Side-chain replacements in a nanobody against a DUF503 domain-containing protein

Target, a DUF503 domain-containing protein from Chloroflexota: MPIVSCWLELDLPSRTLKEKRSIVKHIVNRVRQHFNVAAAEMELQDVVGSATLCFVTVSNDYRYAEGLLEQVVAWVERERPDVVIVEYSIEEV

Starting nanobody, numbered sequentially along the chain: QVQLVESGGGLVQAGGSLRLSCAASGSISDFKRTGWYRQAPGKQRELVAAIYSSGRIIYADSVKGRFTLSRDNAKNTVYLQMNSLKPEDTAVYYCNVYDNIWYWGQGTQVTVSS

All structures and changes in binding described here are computed, not measured.

Step 1. The binder takes tyrosine 52 to arginine and serine 54 to glycine in CDR2, and tyrosine 98 to histidine in CDR3. Tyr52 hydrogen-bonds to the target's helical Glu77 and lies along its Ile85–Tyr88 strand, while Ser54 has no lasting contact. Tyr98 hydrogen-bonds to target Asp11 and rests against it, Val84 and Val86. Carrying these replacements, the binder forms a far weaker predicted interaction than the parent sequence. No reliable pose emerges. Losing both tyrosines may matter, but the effects cannot be separated.

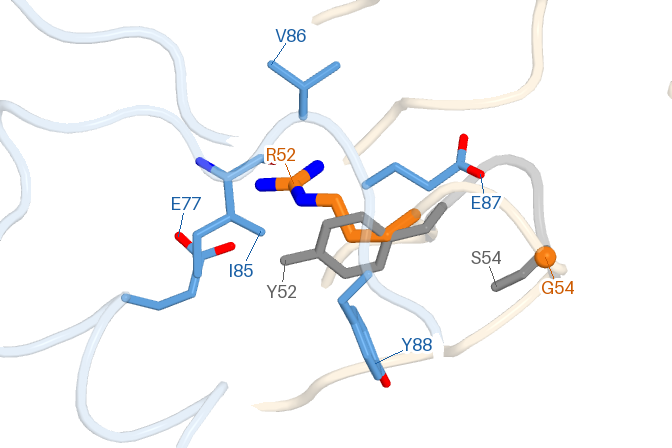
Tyrosine 52 to arginine and serine 54 to glycine near target Glu77 and Ile85–Tyr88, with old side chains gray, new ones orange and target residues blue. These views use one predicted model apiece and draw its polar contacts as dashes; the text counts only contacts that most of the models share.

Step 2. Binder tyrosine 98 to glutamate alone alters the residue covering target Asp11, Val84 and Val86. Per the model, this probably lowers affinity sharply, and the binder's placement becomes uncertain. Glutamate likely repels Asp11 and offers the valines little nonpolar surface.

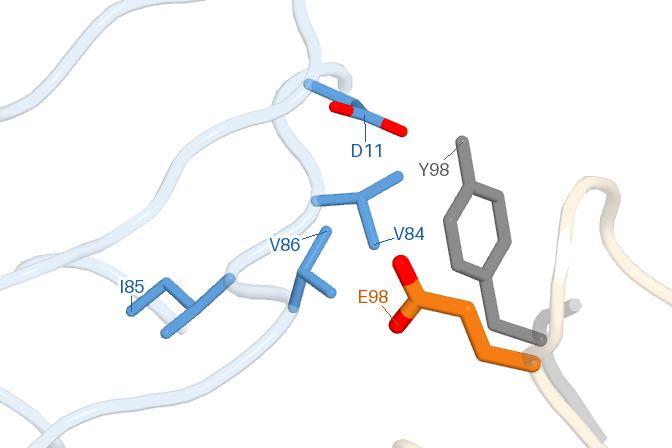
Tyrosine 98 to glutamate, with target Asp11 and Val84–Val86.

Step 3. The binder takes tyrosine 52 to methionine, serine 53 to asparagine and tyrosine 98 to arginine. Both tyrosines lie against the target strand, and Ser53, in CDR2, hydrogen-bonds to its Glu87. With these replacements, the binder is expected to bind far less tightly. There is no dependable complex to inspect, and no single replacement can be blamed.

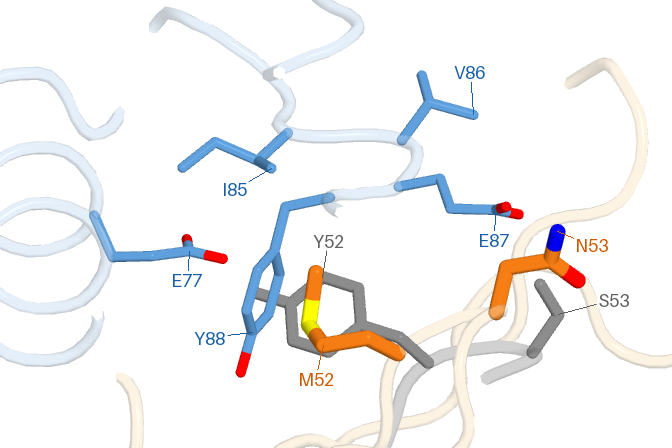
Tyrosine 52 to methionine and serine 53 to asparagine, with target Glu77 and Ile85–Tyr88.

Step 4. Binder tyrosine 52 to leucine and serine 53 to lysine alter the side chains that hydrogen-bond to target Glu77 and Glu87, respectively. The pair is worth a look, because it greatly improves predicted binding, and it becomes the parent sequence. Leu52 keeps the packing along target Ile85–Tyr88 without the bond to Glu77. Lys53 forms a salt bridge with target Glu9 and a backbone-to-backbone hydrogen bond with Val86. Elsewhere, binder Lys32 now pairs with target Asp11, and binder Arg56 with target Glu87 and the Tyr88 backbone. A smaller nonpolar residue beside a positive one may seat the loop better on this acidic surface, though the credit belongs to the pair.

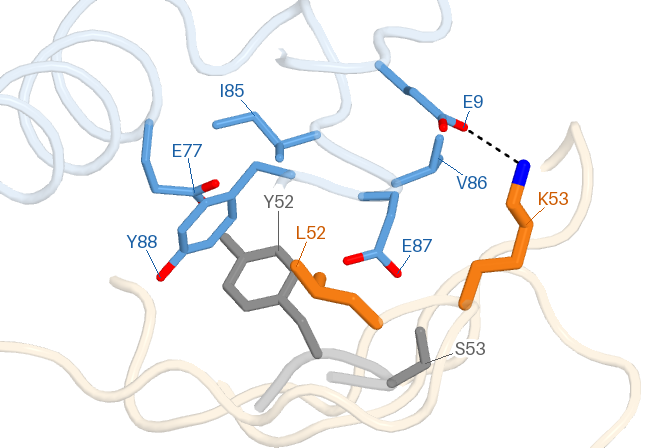
Tyrosine 52 to leucine and serine 53 to lysine, with target Glu9, Glu77 and Ile85–Tyr88.

Step 5. Binder arginine 33 to tryptophan, in CDR1, replaces a residue that forms a salt bridge with target Glu77 and hydrogen-bonds to the Ile85 backbone. Our calculations indicate that this strongly disfavors complex formation. The binder adopts a different pose, with Trp33 against target Trp7, Glu43 and Leu44. Arginine probably anchors the original pose by linking helix and strand, which a bulky, uncharged ring cannot reproduce.

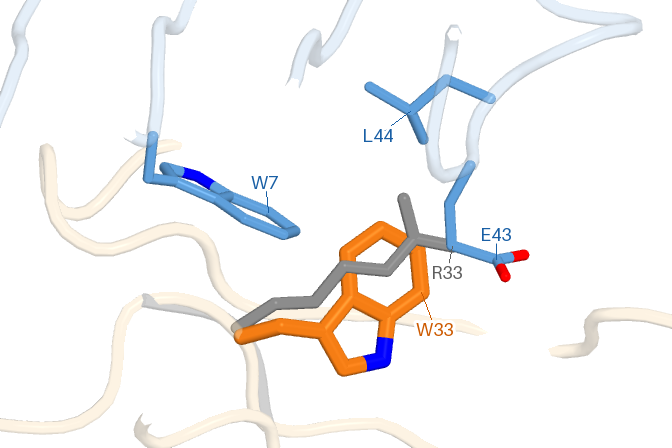
Arginine 33 to tryptophan, with target Trp7, Glu43 and Leu44.

Step 6. The binder takes lysine 32 to phenylalanine in CDR1, serine 54 to asparagine, and asparagine 100 to glycine in CDR3. Lys32 pairs with target Asp11 and leans on Val86, Ser54 now hydrogen-bonds to target Glu87, and Asn100 only grazes Asp11. Carrying these replacements, the binder is predicted to interact much more weakly than the parent sequence. It finds no convincing pose. Loss of the Lys32 charge is a plausible cause, but is not isolated.

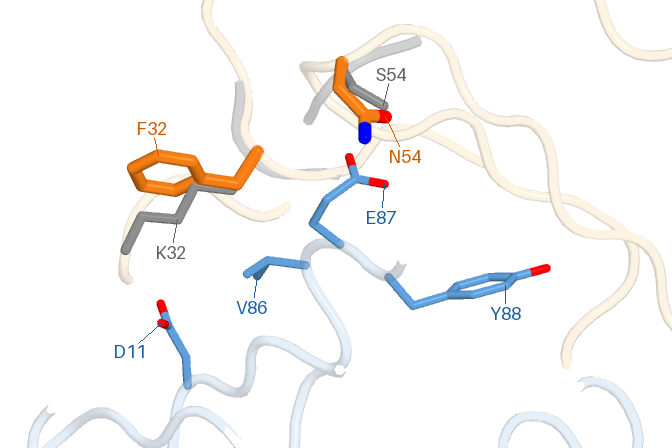
Lysine 32 to phenylalanine and serine 54 to asparagine, with target Asp11 and Val86–Tyr88.

Step 7. Binder leucine 52 to arginine changes the side chain lying along target Ile85–Tyr88. Per the model, this probably reduces affinity severely, leaving no well-defined complex. Despite the acids nearby, this position seems to need nonpolar packing, and burying a charge there is likely costly.

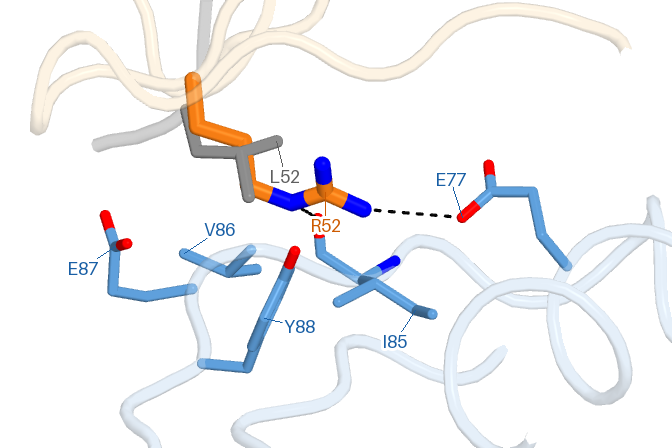
Leucine 52 to arginine, with target Glu77 and Ile85–Tyr88.

Step 8. Binder isoleucine 58 to methionine alters a CDR2 residue resting on target Tyr88. With this replacement, the binder is expected to bind more tightly, and it becomes the parent sequence. Met58 still touches Tyr88, and binder Lys53 gains packing against target Val86. The flexible, unbranched side chain may let the loop settle, although the contacts explain little.

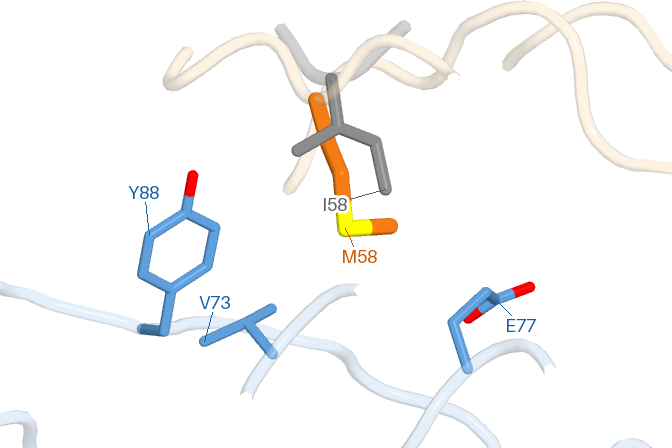
Isoleucine 58 to methionine, with target Val73, Glu77 and Tyr88.

Step 9. Binder tyrosine 98 to arginine, now on its own, replaces the ring against target Asp11, Val84 and Val86. It is worth a look, because it badly impairs predicted binding even though arginine could pair with Asp11. No trustworthy pose remains. Since both charges fare poorly here, covering the valines probably matters more than complementing the acid.

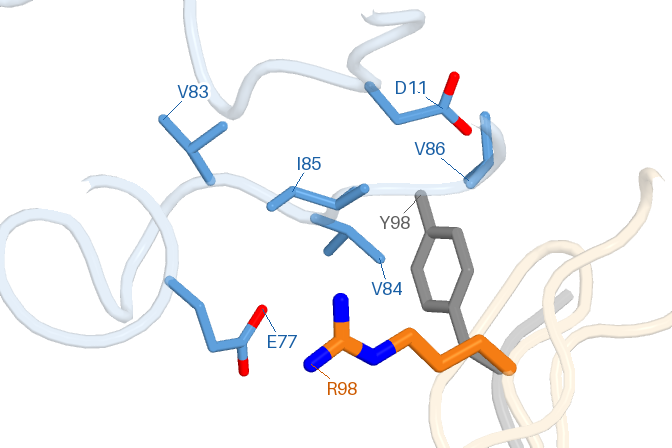
Tyrosine 98 to arginine, with target Asp11, Glu77 and Val83–Val86.

Step 10. The binder takes arginine 56 to threonine in CDR2 and tyrosine 98 to tryptophan. Arg56 forms a salt bridge with target Glu87, touches Tyr88 and hydrogen-bonds to its backbone; Tyr98 covers Asp11 and the valines. Our calculations indicate that the pair is roughly neutral toward complex formation, so the parent sequence stays. Thr56 hydrogen-bonds to Glu87 and still touches Tyr88. Trp98 keeps the hydrogen bond to Asp11 and the packing on Asp11 and Val84, but not Val86. A large aromatic with a hydrogen-bond donor apparently preserves most of tyrosine's role.

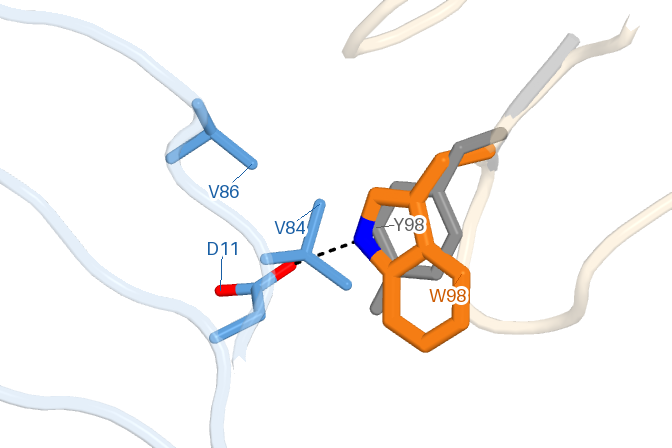
Tyrosine 98 to tryptophan, with target Asp11, Val84 and Val86.

Step 11. Binder arginine 56 to threonine alone tests the residue engaging target Glu87 and Tyr88. Carrying it, the binder forms a predicted interaction that about matches that of the parent sequence, which is retained. Thr56 again hydrogen-bonds to Glu87 and rests on Tyr88. The salt bridge thus seems dispensable, and the tryptophan of step 10 also looks close to neutral.

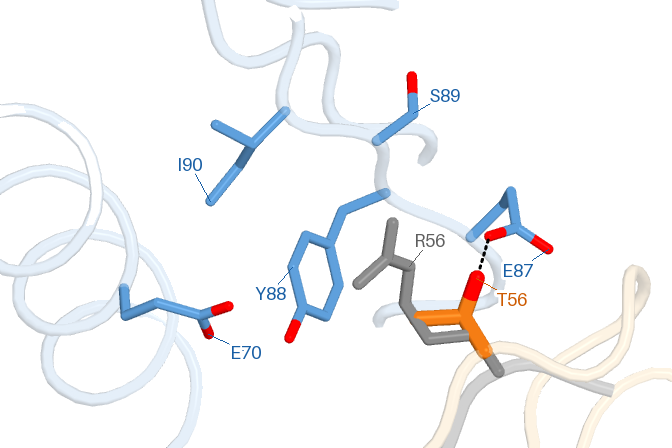
Arginine 56 to threonine, with target Glu70 and Glu87–Ile90.

Step 12. The binder takes lysine 53 to arginine, methionine 58 to arginine and asparagine 100 to glycine. Lys53 engages target Glu9, Val86 and Glu87, Met58 rests on Tyr88, and Asn100 brushes Asp11. Per the model, the set probably lowers affinity greatly. The binder shifts, bringing Arg53 to target Trp7 and Glu91 and Arg58 to Asp11 and Val86, while Gly100 makes no persistent contact. A charge at nonpolar position 58 may contribute; the new salt bridges apparently do not compensate for the move.

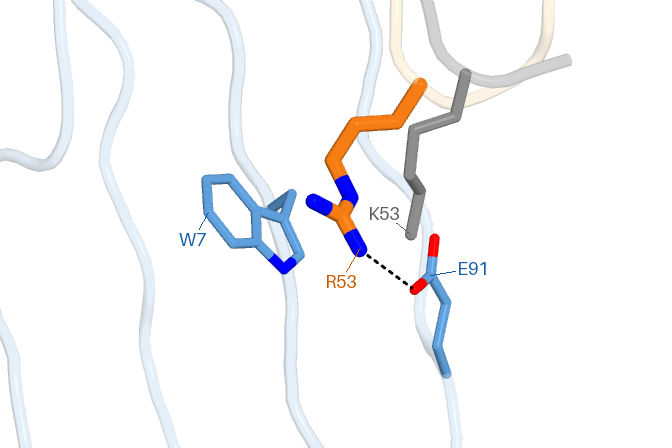
Lysine 53 to arginine, with target Trp7 and Glu91.

Step 13. Binder lysine 53 to arginine alone changes the partner of target Glu9, Val86 and Glu87. With it, the binder is expected to bind about as tightly, and the parent sequence is unchanged. Arg53 keeps the Glu9 salt bridge and the backbone hydrogen bonds, losing only the packing on Val86. Either long, positive side chain seems to serve, so the drop in step 12 likely involves the other replacements.

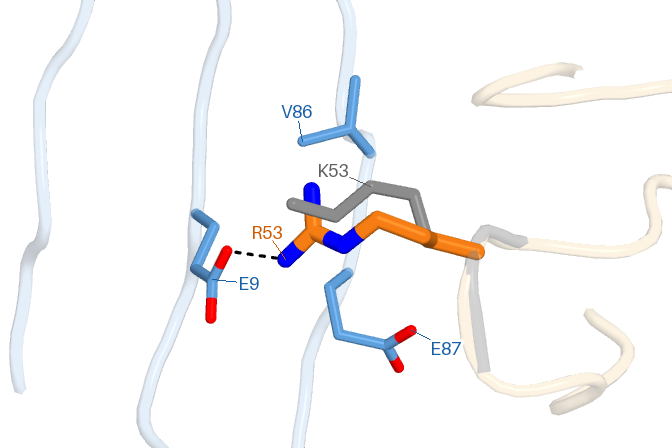
Lysine 53 to arginine, with target Glu9, Val86 and Glu87.

Step 14. The binder takes lysine 32 to phenylalanine, lysine 53 to phenylalanine and, in CDR3, tryptophan 102 to valine. The lysines pair with target Asp11 and Glu9, respectively, and Trp102 lies on Val84. The set is worth a look, because it severely impairs computed binding. The model cannot place the binder with confidence. Leaving those acids without partners while shrinking the cover over Val84 could explain this, in unknown proportions.

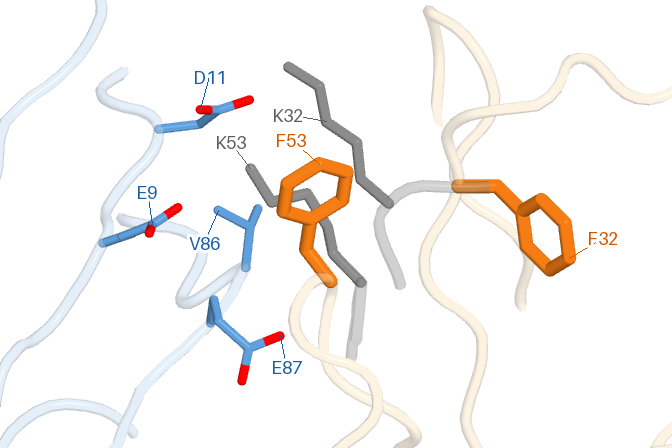
Lysine 53 to phenylalanine and lysine 32 to phenylalanine, with target Glu9, Asp11, Val86 and Glu87.

Step 15. The binder takes lysine 32 to histidine, arginine 33 to threonine and methionine 58 to phenylalanine. The old residues meet target Asp11 and Val86, Glu77 and Ile85, and Tyr88, respectively. Our calculations indicate that the set disfavors complex formation. The binder relocates: His32 touches target Trp7, Thr33 meets Trp7 and hydrogen-bonds to Glu43, and Phe58 lies on Leu44, Val47 and Ser50. The resemblance to step 5 suggests that losing Arg33 helps release the original pose.

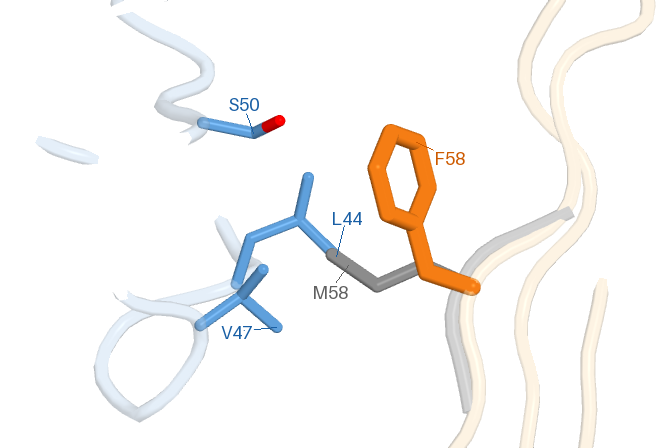
Methionine 58 to phenylalanine, with target Leu44, Val47 and Ser50.

Step 16. The binder takes lysine 32 to arginine, arginine 33 to isoleucine and serine 54 to arginine. The old residues bond to target Asp11, Glu77 and Glu87, respectively. Carrying these replacements, the binder forms a much weaker modelled interaction than the parent sequence. Its position is unresolved. Net positive charge rises, so the placement of charge probably matters more than its total, with the loss of Arg33 again a suspect.

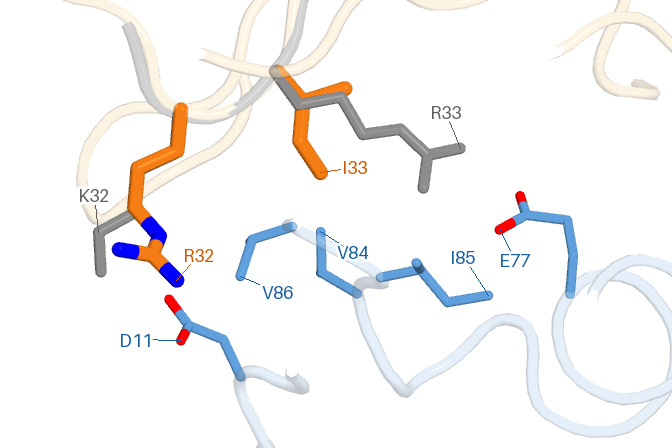
Lysine 32 to arginine and arginine 33 to isoleucine, with target Asp11, Glu77 and Val84–Val86.

Step 17. The binder takes lysine 53 to arginine, serine 54 to lysine and arginine 56 to threonine. All the old residues bond to target Glu87, with Lys53 also reaching Glu9 and Val86, and Arg56 reaching Tyr88. Per the model, the set probably boosts affinity, and it becomes the parent sequence. Arg53 keeps the Glu9 salt bridge and backbone bonds. Lys54 lies against Glu87 and retains a backbone hydrogen bond to it. Thr56 hydrogen-bonds to Glu87 and the Tyr88 backbone, while binder Leu52 loses touch with target Ile85. Arg53 and Thr56 are each neutral alone, so the gain may come from the Lys54 charge near Glu87 or from the combination.

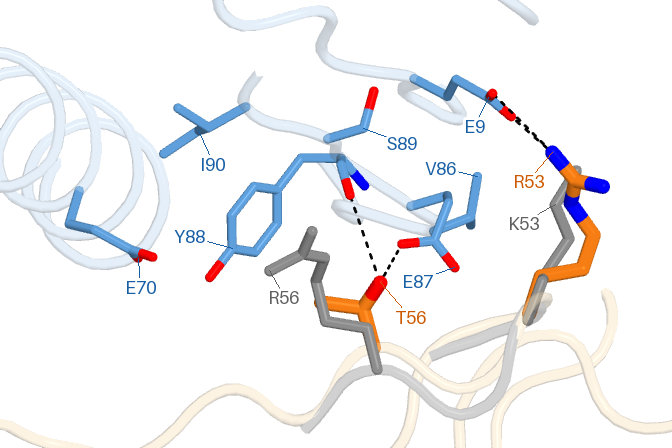
Lysine 53 to arginine and arginine 56 to threonine, with target Glu9, Glu70 and Val86–Ile90.

The best design overall comes from step 17 and carries Leu52, Arg53, Lys54, Thr56 and Met58. Its interface is modelled with confidence, and its predicted binding is far stronger than that of the starting nanobody.

Final sequence: QVQLVESGGGLVQAGGSLRLSCAASGSISDFKRTGWYRQAPGKQRELVAAILRKGTIMYADSVKGRFTLSRDNAKNTVYLQMNSLKPEDTAVYYCNVYDNIWYWGQGTQVTVSS

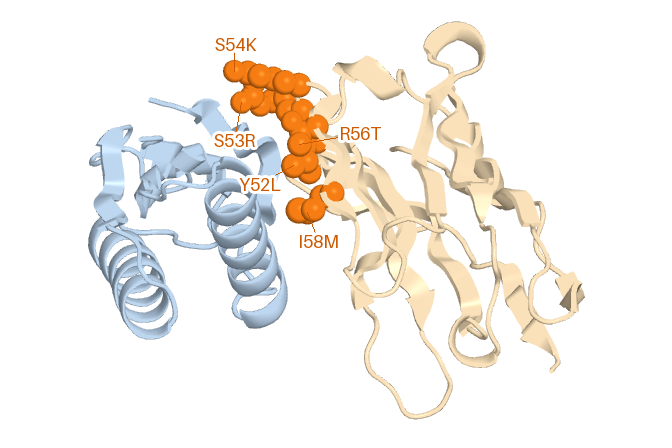
The whole final complex, with the target pale blue, the binder pale orange and side chains that differ from the start as orange spheres.

The predictions favor a binder that covers the target's Val84–Tyr88 strand and places positive charges at the surrounding acids. Binder Arg33 reaches target Glu77, supported by framework Tyr37 and Leu47. Lysine or arginine at binder position 53 meets target Glu9, and binder Lys32 meets Asp11, although Lys32 is never replaced alone.

Along the strand, the predictions favor leucine at binder position 52 together with that positive residue at 53, and tyrosine or tryptophan at 98, with Trp102 also covering target Val84. Methionine is preferred to isoleucine at binder position 58. Position 56 accepts arginine or threonine against target Glu87 and Tyr88, and lysine at 54 suits the company of Arg53 and Thr56.

The predictions disfavor arginine at binder position 52, either charge at 98, and every tested design lacking Lys32 or Arg33. Extra positive charge seems useful only where it meets an acid without displacing nonpolar packing.